# Side-chain replacements in an antibody Fv modelled against a ribosome-associated protein

The target was a ribosome-associated protein from the Terrabacteria group, or possibly one domain of it. Its site combined strands, helices and connecting loops.

Target sequence: MDNKILIKNEIRLDQFLKWCRVATTGGQSKYYILNNMVRVNKISENRRSRKLKNGDLVDIENIGSFLVVSRTEDL

Starting antibody Fv: VH: EVQLVQSGAEVKKPGSSVKVSCKASGGSFRNSGISWVRQAPGQGLEWMGGIFIPPGQINYAQKFQGRVTITADESTSTAYMELSSLRSEDTAVYYCAREDYTDDEFLTGFLSWGQGTLVTVSS VL: NFMLTQPHSVSESPGKTVTISCTRSSGSIGINDVYWYQQRPGSAPTTVIYRNTERPSGVPDRFSGSIDSSSNSASLTISGLKTEDEADYYCQSFDPSSLVNVFGGGTKLTVL

Predicted structure:
Amino acid sequence: MDNKILIKNEIRLDQFLKWCRVATTGGQSKYYILNNMVRVNKISENRRSRKLKNGDLVDIENIGSFLVVSRTEDL
Amino acid sequence: EVQLVQSGAEVKKPGSSVKVSCKASGGSFRNSGISWVRQAPGQGLEWMGGIFIPPGQINYAQKFQGRVTITADESTSTAYMELSSLRSEDTAVYYCAREDYTDDEFLTGFLSWGQGTLVTVSS
Amino acid sequence: NFMLTQPHSVSESPGKTVTISCTRSSGSIGINDVYWYQQRPGSAPTTVIYRNTERPSGVPDRFSGSIDSSSNSASLTISGLKTEDEADYYCQSFDPSSLVNVFGGGTKLTVL
Repeated sequence: MDNKILIKNEIRLDQFLKWCRVATTGGQSKYYILNNMVRVNKISENRRSRKLKNGDLVDIENIGSFLVVSRTEDL
Repeated sequence: EVQLVQSGAEVKKPGSSVKVSCKASGGSFRNSGISWVRQAPGQGLEWMGGIFIPPGQINYAQKFQGRVTITADESTSTAYMELSSLRSEDTAVYYCAREDYTDDEFLTGFLSWGQGTLVTVSS
Repeated sequence: NFMLTQPHSVSESPGKTVTISCTRSSGSIGINDVYWYQQRPGSAPTTVIYRNTERPSGVPDRFSGSIDSSSNSASLTISGLKTEDEADYYCQSFDPSSLVNVFGGGTKLTVL
């Protein structure tokens, strides 16, 4: 199931995991990324600083899929 | 310190709609999530949906998808929940509840609750 | 999607300790923080535990929260039980797989 996650501007992968509440702390976010549990556009991603943009699909193992939606207007 | 004040009780007929407001005072409305939780007489708490401010991310419980609309007005620090096609089983107390977040940490539950709004659906 | 299961009721005498369980049906209890709410009759809920173990300001330290991964459950423990603790108690966690909040069914605490 692809859950749409609204972002206002670009966002780092580690910040995104907190934003969608998959991780509630930076340590938990780091754990997911560094333990090969995260894919961006179906490719494994281990960089916490990977910048996400509109249309990126973030998959987190055993949790779900999240579609990044970026709007230029204030929400 | 943040207080959530809801609109008053409503009596509605089946098939109509109700719109309940939730005004935040004593704190910032931004960087919070506002959820709506209902409780039918003698029953437990049931999450209906919520909105994050910003960016206006809205999520609904599947049971209410299509009947509930959640909105917020940042200029008045007020969130709204509208439930349509009311039935007698929608008779409940409707609560708003607030989750806070910061740049470093997200709360995934509520620290503040509104006083509740009784909605009675009867002929 | 997971469910949180609580006992329907628990009871204990004033001055004693009671524990209310909250068992998660699928996935690890420790992955998503557990919150606890107290609801006295006729009143709105209030938060007594957040993020598994933390107490909001004004909540007595006789309220405590814990996580037990072996039983896949969270617990709310109330020591030095007082008659004013008689209330319904709900656990809750956020499910990020569907972006929903999940409440337990609630536990009625009776202080005898």

Residues are numbered sequentially along each chain, not by an antibody scheme. Initially, heavy-chain CDR-H2 lay against target Lys4, Leu6, Trp19 and Arg21, while CDR-H3 covered Lys18, Trp19 and Arg21. Light-chain CDR-L3 reached target Asn3, Ile5, Arg21, Val22 and Ile63.

All structures and outcomes were computed, and none was tested by experiment. A script made each mutant from the best design so far, called the parent.

## 1. Light-chain P96S

Light-chain Pro96 rested against target Val22 and Ile63. With serine there, the mutant was predicted to bind much more weakly, and it could not be placed reliably. The proline ring probably supplied both a nonpolar surface and a restraint on CDR-L3.

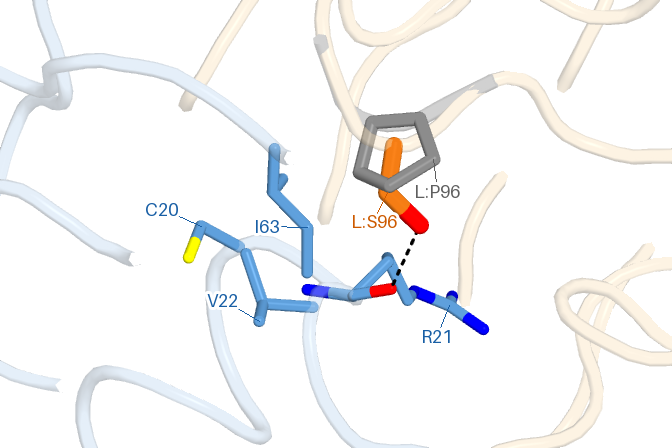
Light-chain P96S beside target Arg21, Val22 and Ile63, with the old side chain gray, the new one orange and target residues blue. The close-ups each come from a single predicted structure, whose polar contacts are dashed; the discussion ignores those that don't recur across predictions.

## 2. Heavy-chain F52L and P54L

Heavy-chain Phe52 lay against target Arg21, while heavy-chain Pro54 only grazed target Trp19. Together the replacements were predicted to stabilize the complex, and this mutant became the parent. Leu52 kept the arginine contact, Leu54 settled against the tryptophan, and the heavy-chain Pro55 backbone gained a hydrogen bond to target Arg71. Better coverage of the indole may have helped, although neither replacement was tested alone.

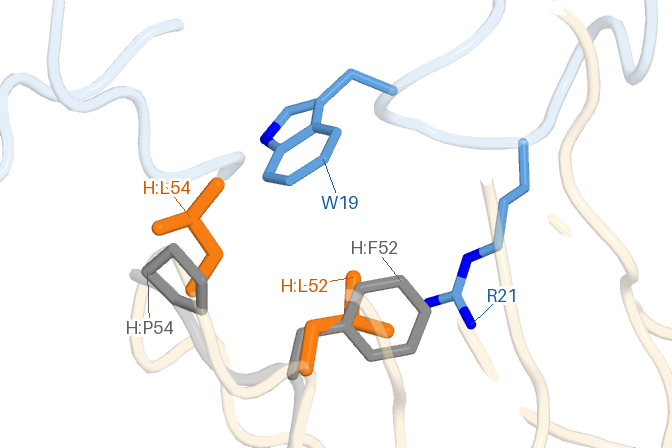
Heavy-chain F52L and P54L with target Trp19 and Arg21.

## 3. Heavy-chain Q57Y

Heavy-chain Gln57 hydrogen-bonded to the backbone of target Lys4 and Leu6 and also leaned on Leu6. Tyrosine was predicted to destabilize the complex severely, leaving no dependable binding geometry. A glutamine amide can both donate to and accept from an exposed strand, an arrangement the bulky phenol probably could not reproduce.

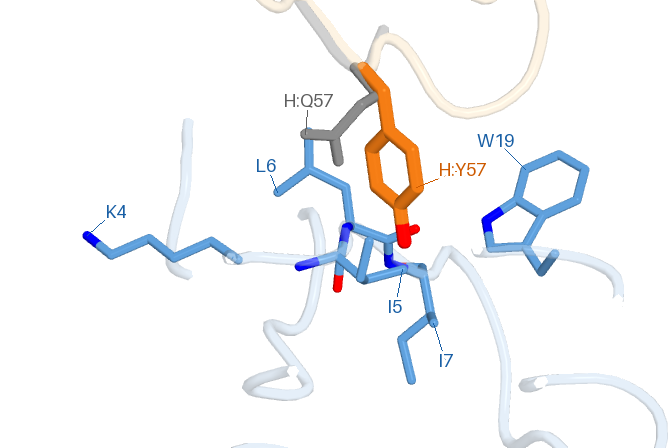
Heavy-chain Q57Y overlaid on the parent's pose, near target Lys4, Ile5 and Leu6.

## 4. Heavy-chain F106Y

In CDR-H3, heavy-chain Phe106 touched target Lys18, Trp19 and Arg21 and shared a backbone-to-backbone hydrogen bond with Thr24. The mutant was predicted to bind more weakly. Tyrosine kept everything except the Arg21 contact, suggesting that its hydroxyl shifted the ring or was costly to bury.

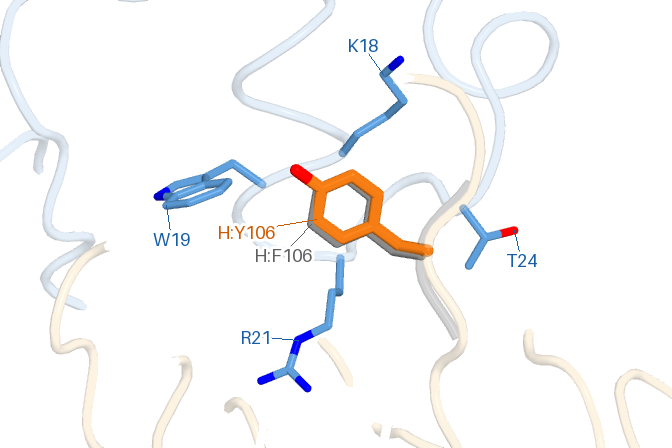
Heavy-chain F106Y among target Lys18, Trp19, Arg21 and Thr24.

## 5. Light-chain S97E

The backbone of light-chain Ser97 hydrogen-bonded to target Asn3. Predicted binding was much weaker with glutamate. No trustworthy arrangement emerged, so the added length and the negative charge both remained possible causes.

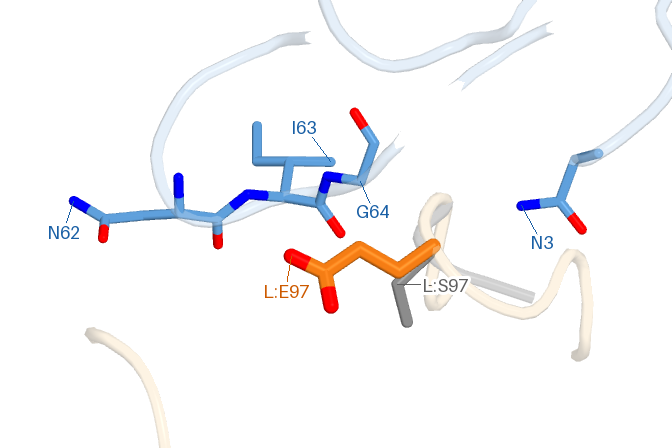
Light-chain S97E superimposed on the parent's pose, near target Asn3, Asn62 and Ile63.

## 6. Light-chain S97N

Neutral asparagine next replaced the same light-chain serine, the partner of target Asn3. It too was predicted to destabilize the complex greatly. The backbone hydrogen bond survived, so the contacts did not explain the loss. Taken with glutamate, the result hinted that this turn needed a small residue.

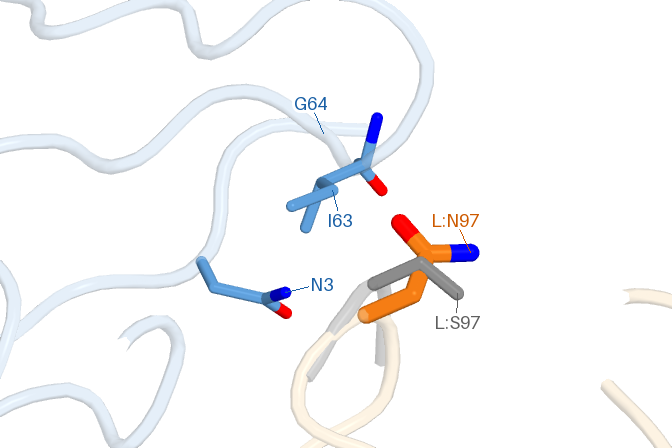
Light-chain S97N with target Asn3, Ile63 and Gly64.

## 7. Heavy-chain L111Q

Heavy-chain Leu111, in CDR-H3, had no persistent contact with the target. The glutamine mutant was predicted to bind more tightly and became the parent. Gln111 made no lasting contact either, but heavy-chain Leu107 took over from Phe106 and Thr108 against target Arg21, and light-chain Asp33 met target Thr24. The effect was probably indirect, through the seating of the loop.

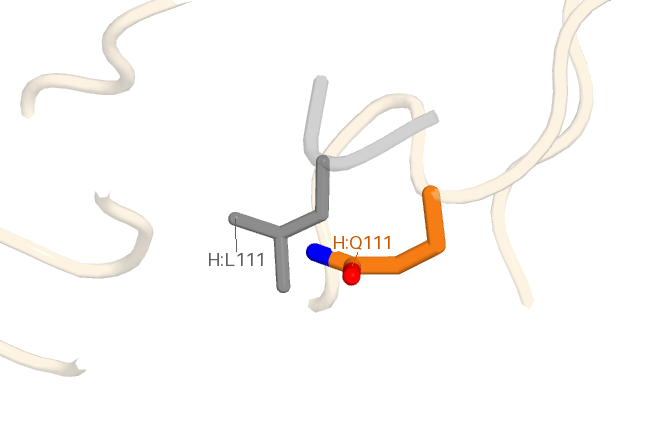
Heavy-chain L111Q, with no target residue near enough to draw.

## 8. Heavy-chain P55T and light-chain F94L

Heavy-chain Pro55 sat against target Leu6 and Trp19, and light-chain Phe94 against target Arg21. The double mutant was predicted to bind far more weakly, and its position on the target was uncertain. A hydroxyl in a nonpolar patch, the loss of an aromatic face beside arginine, or both could have been responsible.

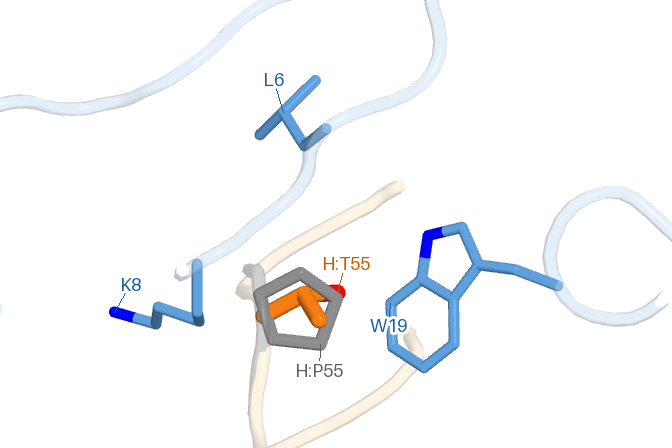
Heavy-chain P55T laid onto the parent's pose, near target Leu6, Lys8 and Trp19.

## 9. Heavy-chain L107T and light-chain I31F

Heavy-chain Leu107 contacted target Arg21, while the backbone of light-chain Ile31, in CDR-L1, hydrogen-bonded to target Gln28. A large destabilization was predicted for the pair. Phe31 kept the bond, but Thr107 lost steady contact and heavy-chain Phe106 returned to the arginine. Losing the leucine's packing may have mattered, though the bulk of Phe31 could not be excluded.

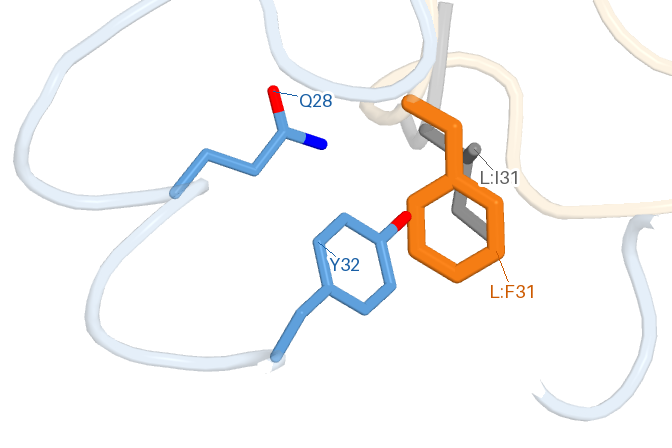
Light-chain I31F beside target Gln28 and Tyr32.

## 10. Light-chain I31T and S97K

Light-chain Ile31 and Ser97 used their backbones to hydrogen-bond to target Gln28 and Asn3, respectively. Replacing both gave much weaker predicted binding. Thr31 lost its bond and merely brushed target Thr24, Gln28 and Tyr32, whereas Lys97 kept its own and reached target Ile63. This fitted a preference for a small residue at 97, but the lost bond was also a plausible cause.

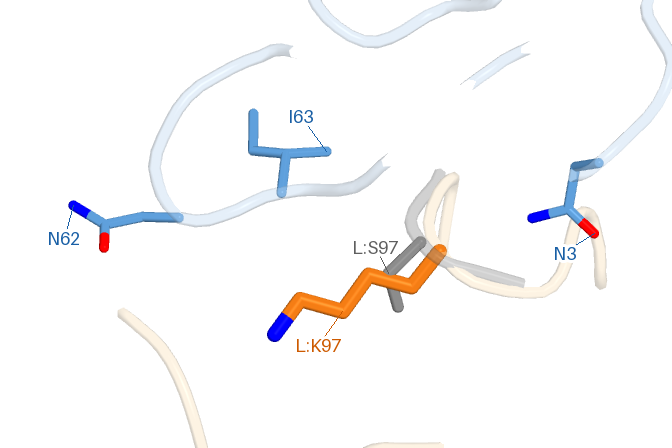
Light-chain S97K with target Asn3, Asn62 and Ile63.

## 11. Light-chain N32Q

Light-chain Asn32 only skimmed target Arg21, Val22 and Thr24. Glutamine left predicted binding essentially unchanged, and the parent was retained. The longer amide hydrogen-bonded to the target Val22 backbone, the light-chain Ile31 backbone bonded to target Thr24, and heavy-chain Arg30 no longer lay near the like-charged target Lys8. The new bonds perhaps only repaid the cost of displacing water.

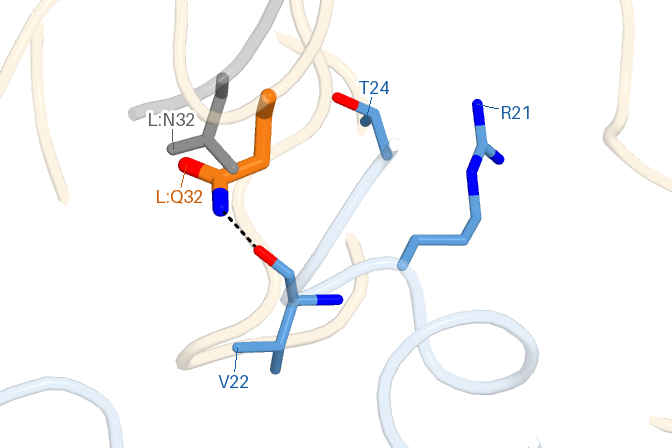
Light-chain N32Q near target Arg21, Val22 and Thr24.

## 12. Heavy-chain L107I and light-chain P96N

Heavy-chain Leu107 and light-chain Pro96 both touched target Arg21, and the proline also met target Val22 and Ile63. These replacements were predicted to destabilize the complex sharply, and no convincing pose was found. Since serine at 96 had behaved similarly, losing proline was the likelier cause, although the branched isoleucine might have contributed.

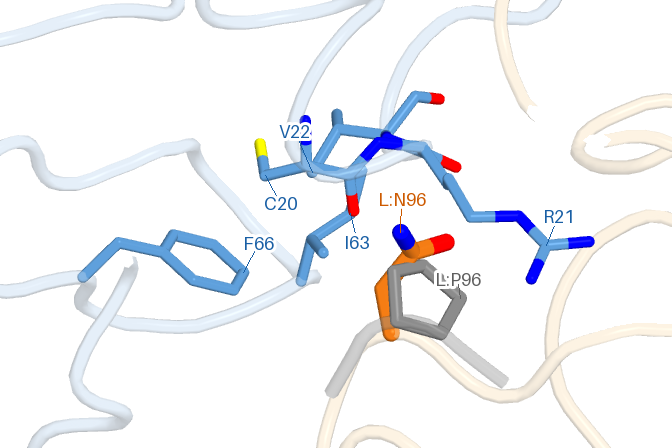
Light-chain P96N overlaid on the parent's pose, near target Arg21, Val22 and Ile63.

## 13. Heavy-chain P55V

Heavy-chain Pro55, lying against target Leu6 and Trp19, was now replaced alone. Tighter binding was predicted, and valine was carried forward. It kept both contacts, added target Ile7 and Lys8, and hydrogen-bonded through its backbone to target Arg71. A compact, branched hydrocarbon apparently filled this patch better. Threonine has nearly the same shape, so its polarity or the accompanying replacement probably explained mutant 8.

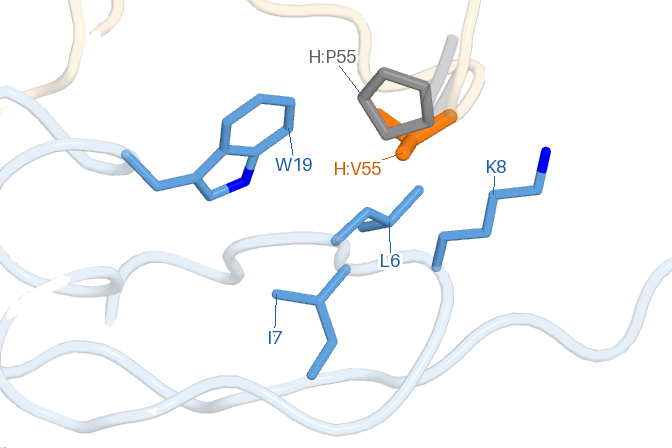
Heavy-chain P55V among target Leu6, Ile7, Lys8 and Trp19.

## 14. Heavy-chain Q111L and light-chain L99F

Heavy-chain Gln111 had no regular target partner, while light-chain Leu99 rested on target Asn3 and Ile5. The mutant was predicted to bind much more weakly. Leu111 made no steady contact, and Phe99 kept Ile5 but exchanged Asn3 for target Cys20. Light-chain Asp33 and Pro96 lost target Thr24 and Arg21, respectively, though the heavy-chain Asp103 backbone gained a bond to target Lys18. Undoing the earlier gain at 111 probably contributed, and the larger ring may have displaced CDR-L3.

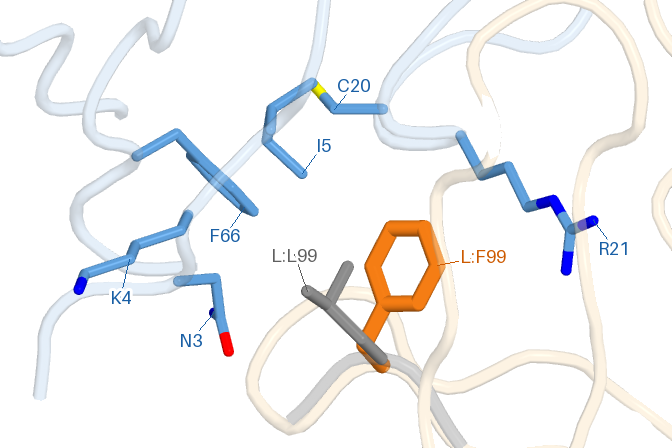
Light-chain L99F with target Asn3, Ile5 and Cys20.

## 15. Heavy-chain Y101W and light-chain F94Y

Heavy-chain Tyr101 lay against target Trp19, and light-chain Phe94 against target Arg21. The complex was predicted to be about as stable as before, so neither replacement was kept. Both new rings retained their partners, suggesting that an aromatic face sufficed, unless opposing effects cancelled.

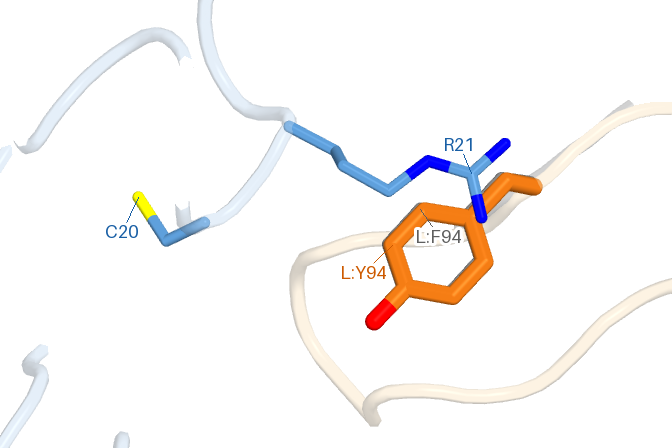
Light-chain F94Y beside target Cys20 and Arg21.

## 16. Heavy-chain V55F

Heavy-chain Val55 contacted target Leu6, Ile7, Lys8 and Trp19, with its backbone bonded to target Arg71. Phenylalanine was predicted to destabilize the complex. It touched all of these residues but lost the hydrogen bond. Heavy-chain Leu54 and Arg30 drew away from target Lys8, and light-chain Pro96 from target Arg21. The ring was probably too large to let its neighbours sit closely.

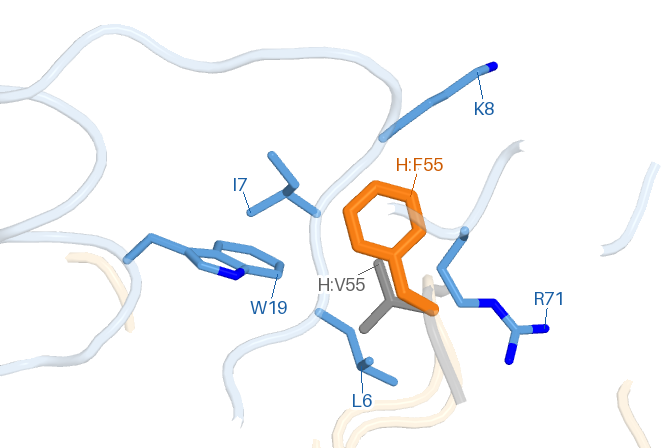
Heavy-chain V55F among target Leu6, Ile7, Lys8, Trp19 and Arg71.

## 17. Heavy-chain Y101F

This replacement removed the hydroxyl from heavy-chain Tyr101, which leaned on target Trp19. Predicted binding hardly changed, and the parent stood. Phenylalanine made the same contact, implying that the hydroxyl contributed little.

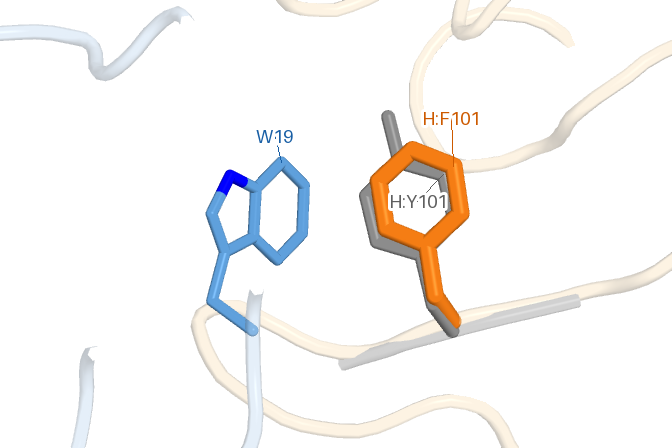
Heavy-chain Y101F beside target Trp19.

## The final design and what the predictions favored

The best design was mutant 13, carrying heavy-chain F52L, P54L, P55V and L111Q with an unchanged light chain. It was predicted to bind much more tightly than the starting Fv, and its interface was modelled with confidence.

Final sequences: VH: EVQLVQSGAEVKKPGSSVKVSCKASGGSFRNSGISWVRQAPGQGLEWMGGILILVGQINYAQKFQGRVTITADESTSTAYMELSSLRSEDTAVYYCAREDYTDDEFLTGFQSWGQGTLVTVSS VL: NFMLTQPHSVSESPGKTVTISCTRSSGSIGINDVYWYQQRPGSAPTTVIYRNTERPSGVPDRFSGSIDSSSNSASLTISGLKTEDEADYYCQSFDPSSLVNVFGGGTKLTVL

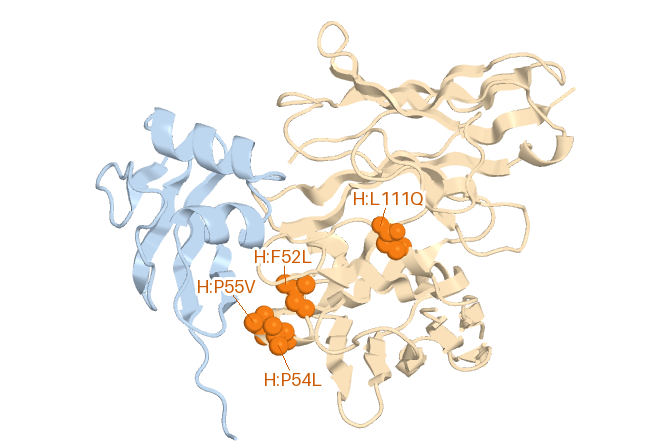
The final complex, with the target pale blue, the binder pale orange and side chains that differ from the start as orange spheres.

Around target Leu6, Ile7, Lys8 and Trp19, the predictions favored moderately sized nonpolar side chains in CDR-H2: valine at heavy-chain 55, with the jointly introduced leucines at 52 and 54. They also favored the heavy-chain Gln57 amide along the target strand, and tolerated different aromatic rings at heavy-chain 101 against target Trp19.

Target Arg21 was the other focus. In the final model it formed a salt bridge with heavy-chain Glu99, which was never varied, and was flanked by heavy-chain Phe106 and light-chain Phe94 and Pro96. The predictions favored keeping phenylalanine at heavy-chain 106, proline at light-chain 96 and the small serine at light-chain 97. Support for heavy-chain Leu107 and for light-chain Ile31, Leu99 and an aromatic residue at 94 came only from paired replacements. Away from direct contact, glutamine was preferred to leucine at heavy-chain 111.

The predictions disfavored large rings at heavy-chain 55 and 57, an added hydroxyl at heavy-chain 106, and polar substitutes for light-chain Pro96 or longer ones for Ser97. Extra contacts alone did not ensure tighter predicted binding, and the fit of the whole loop appeared to matter as much.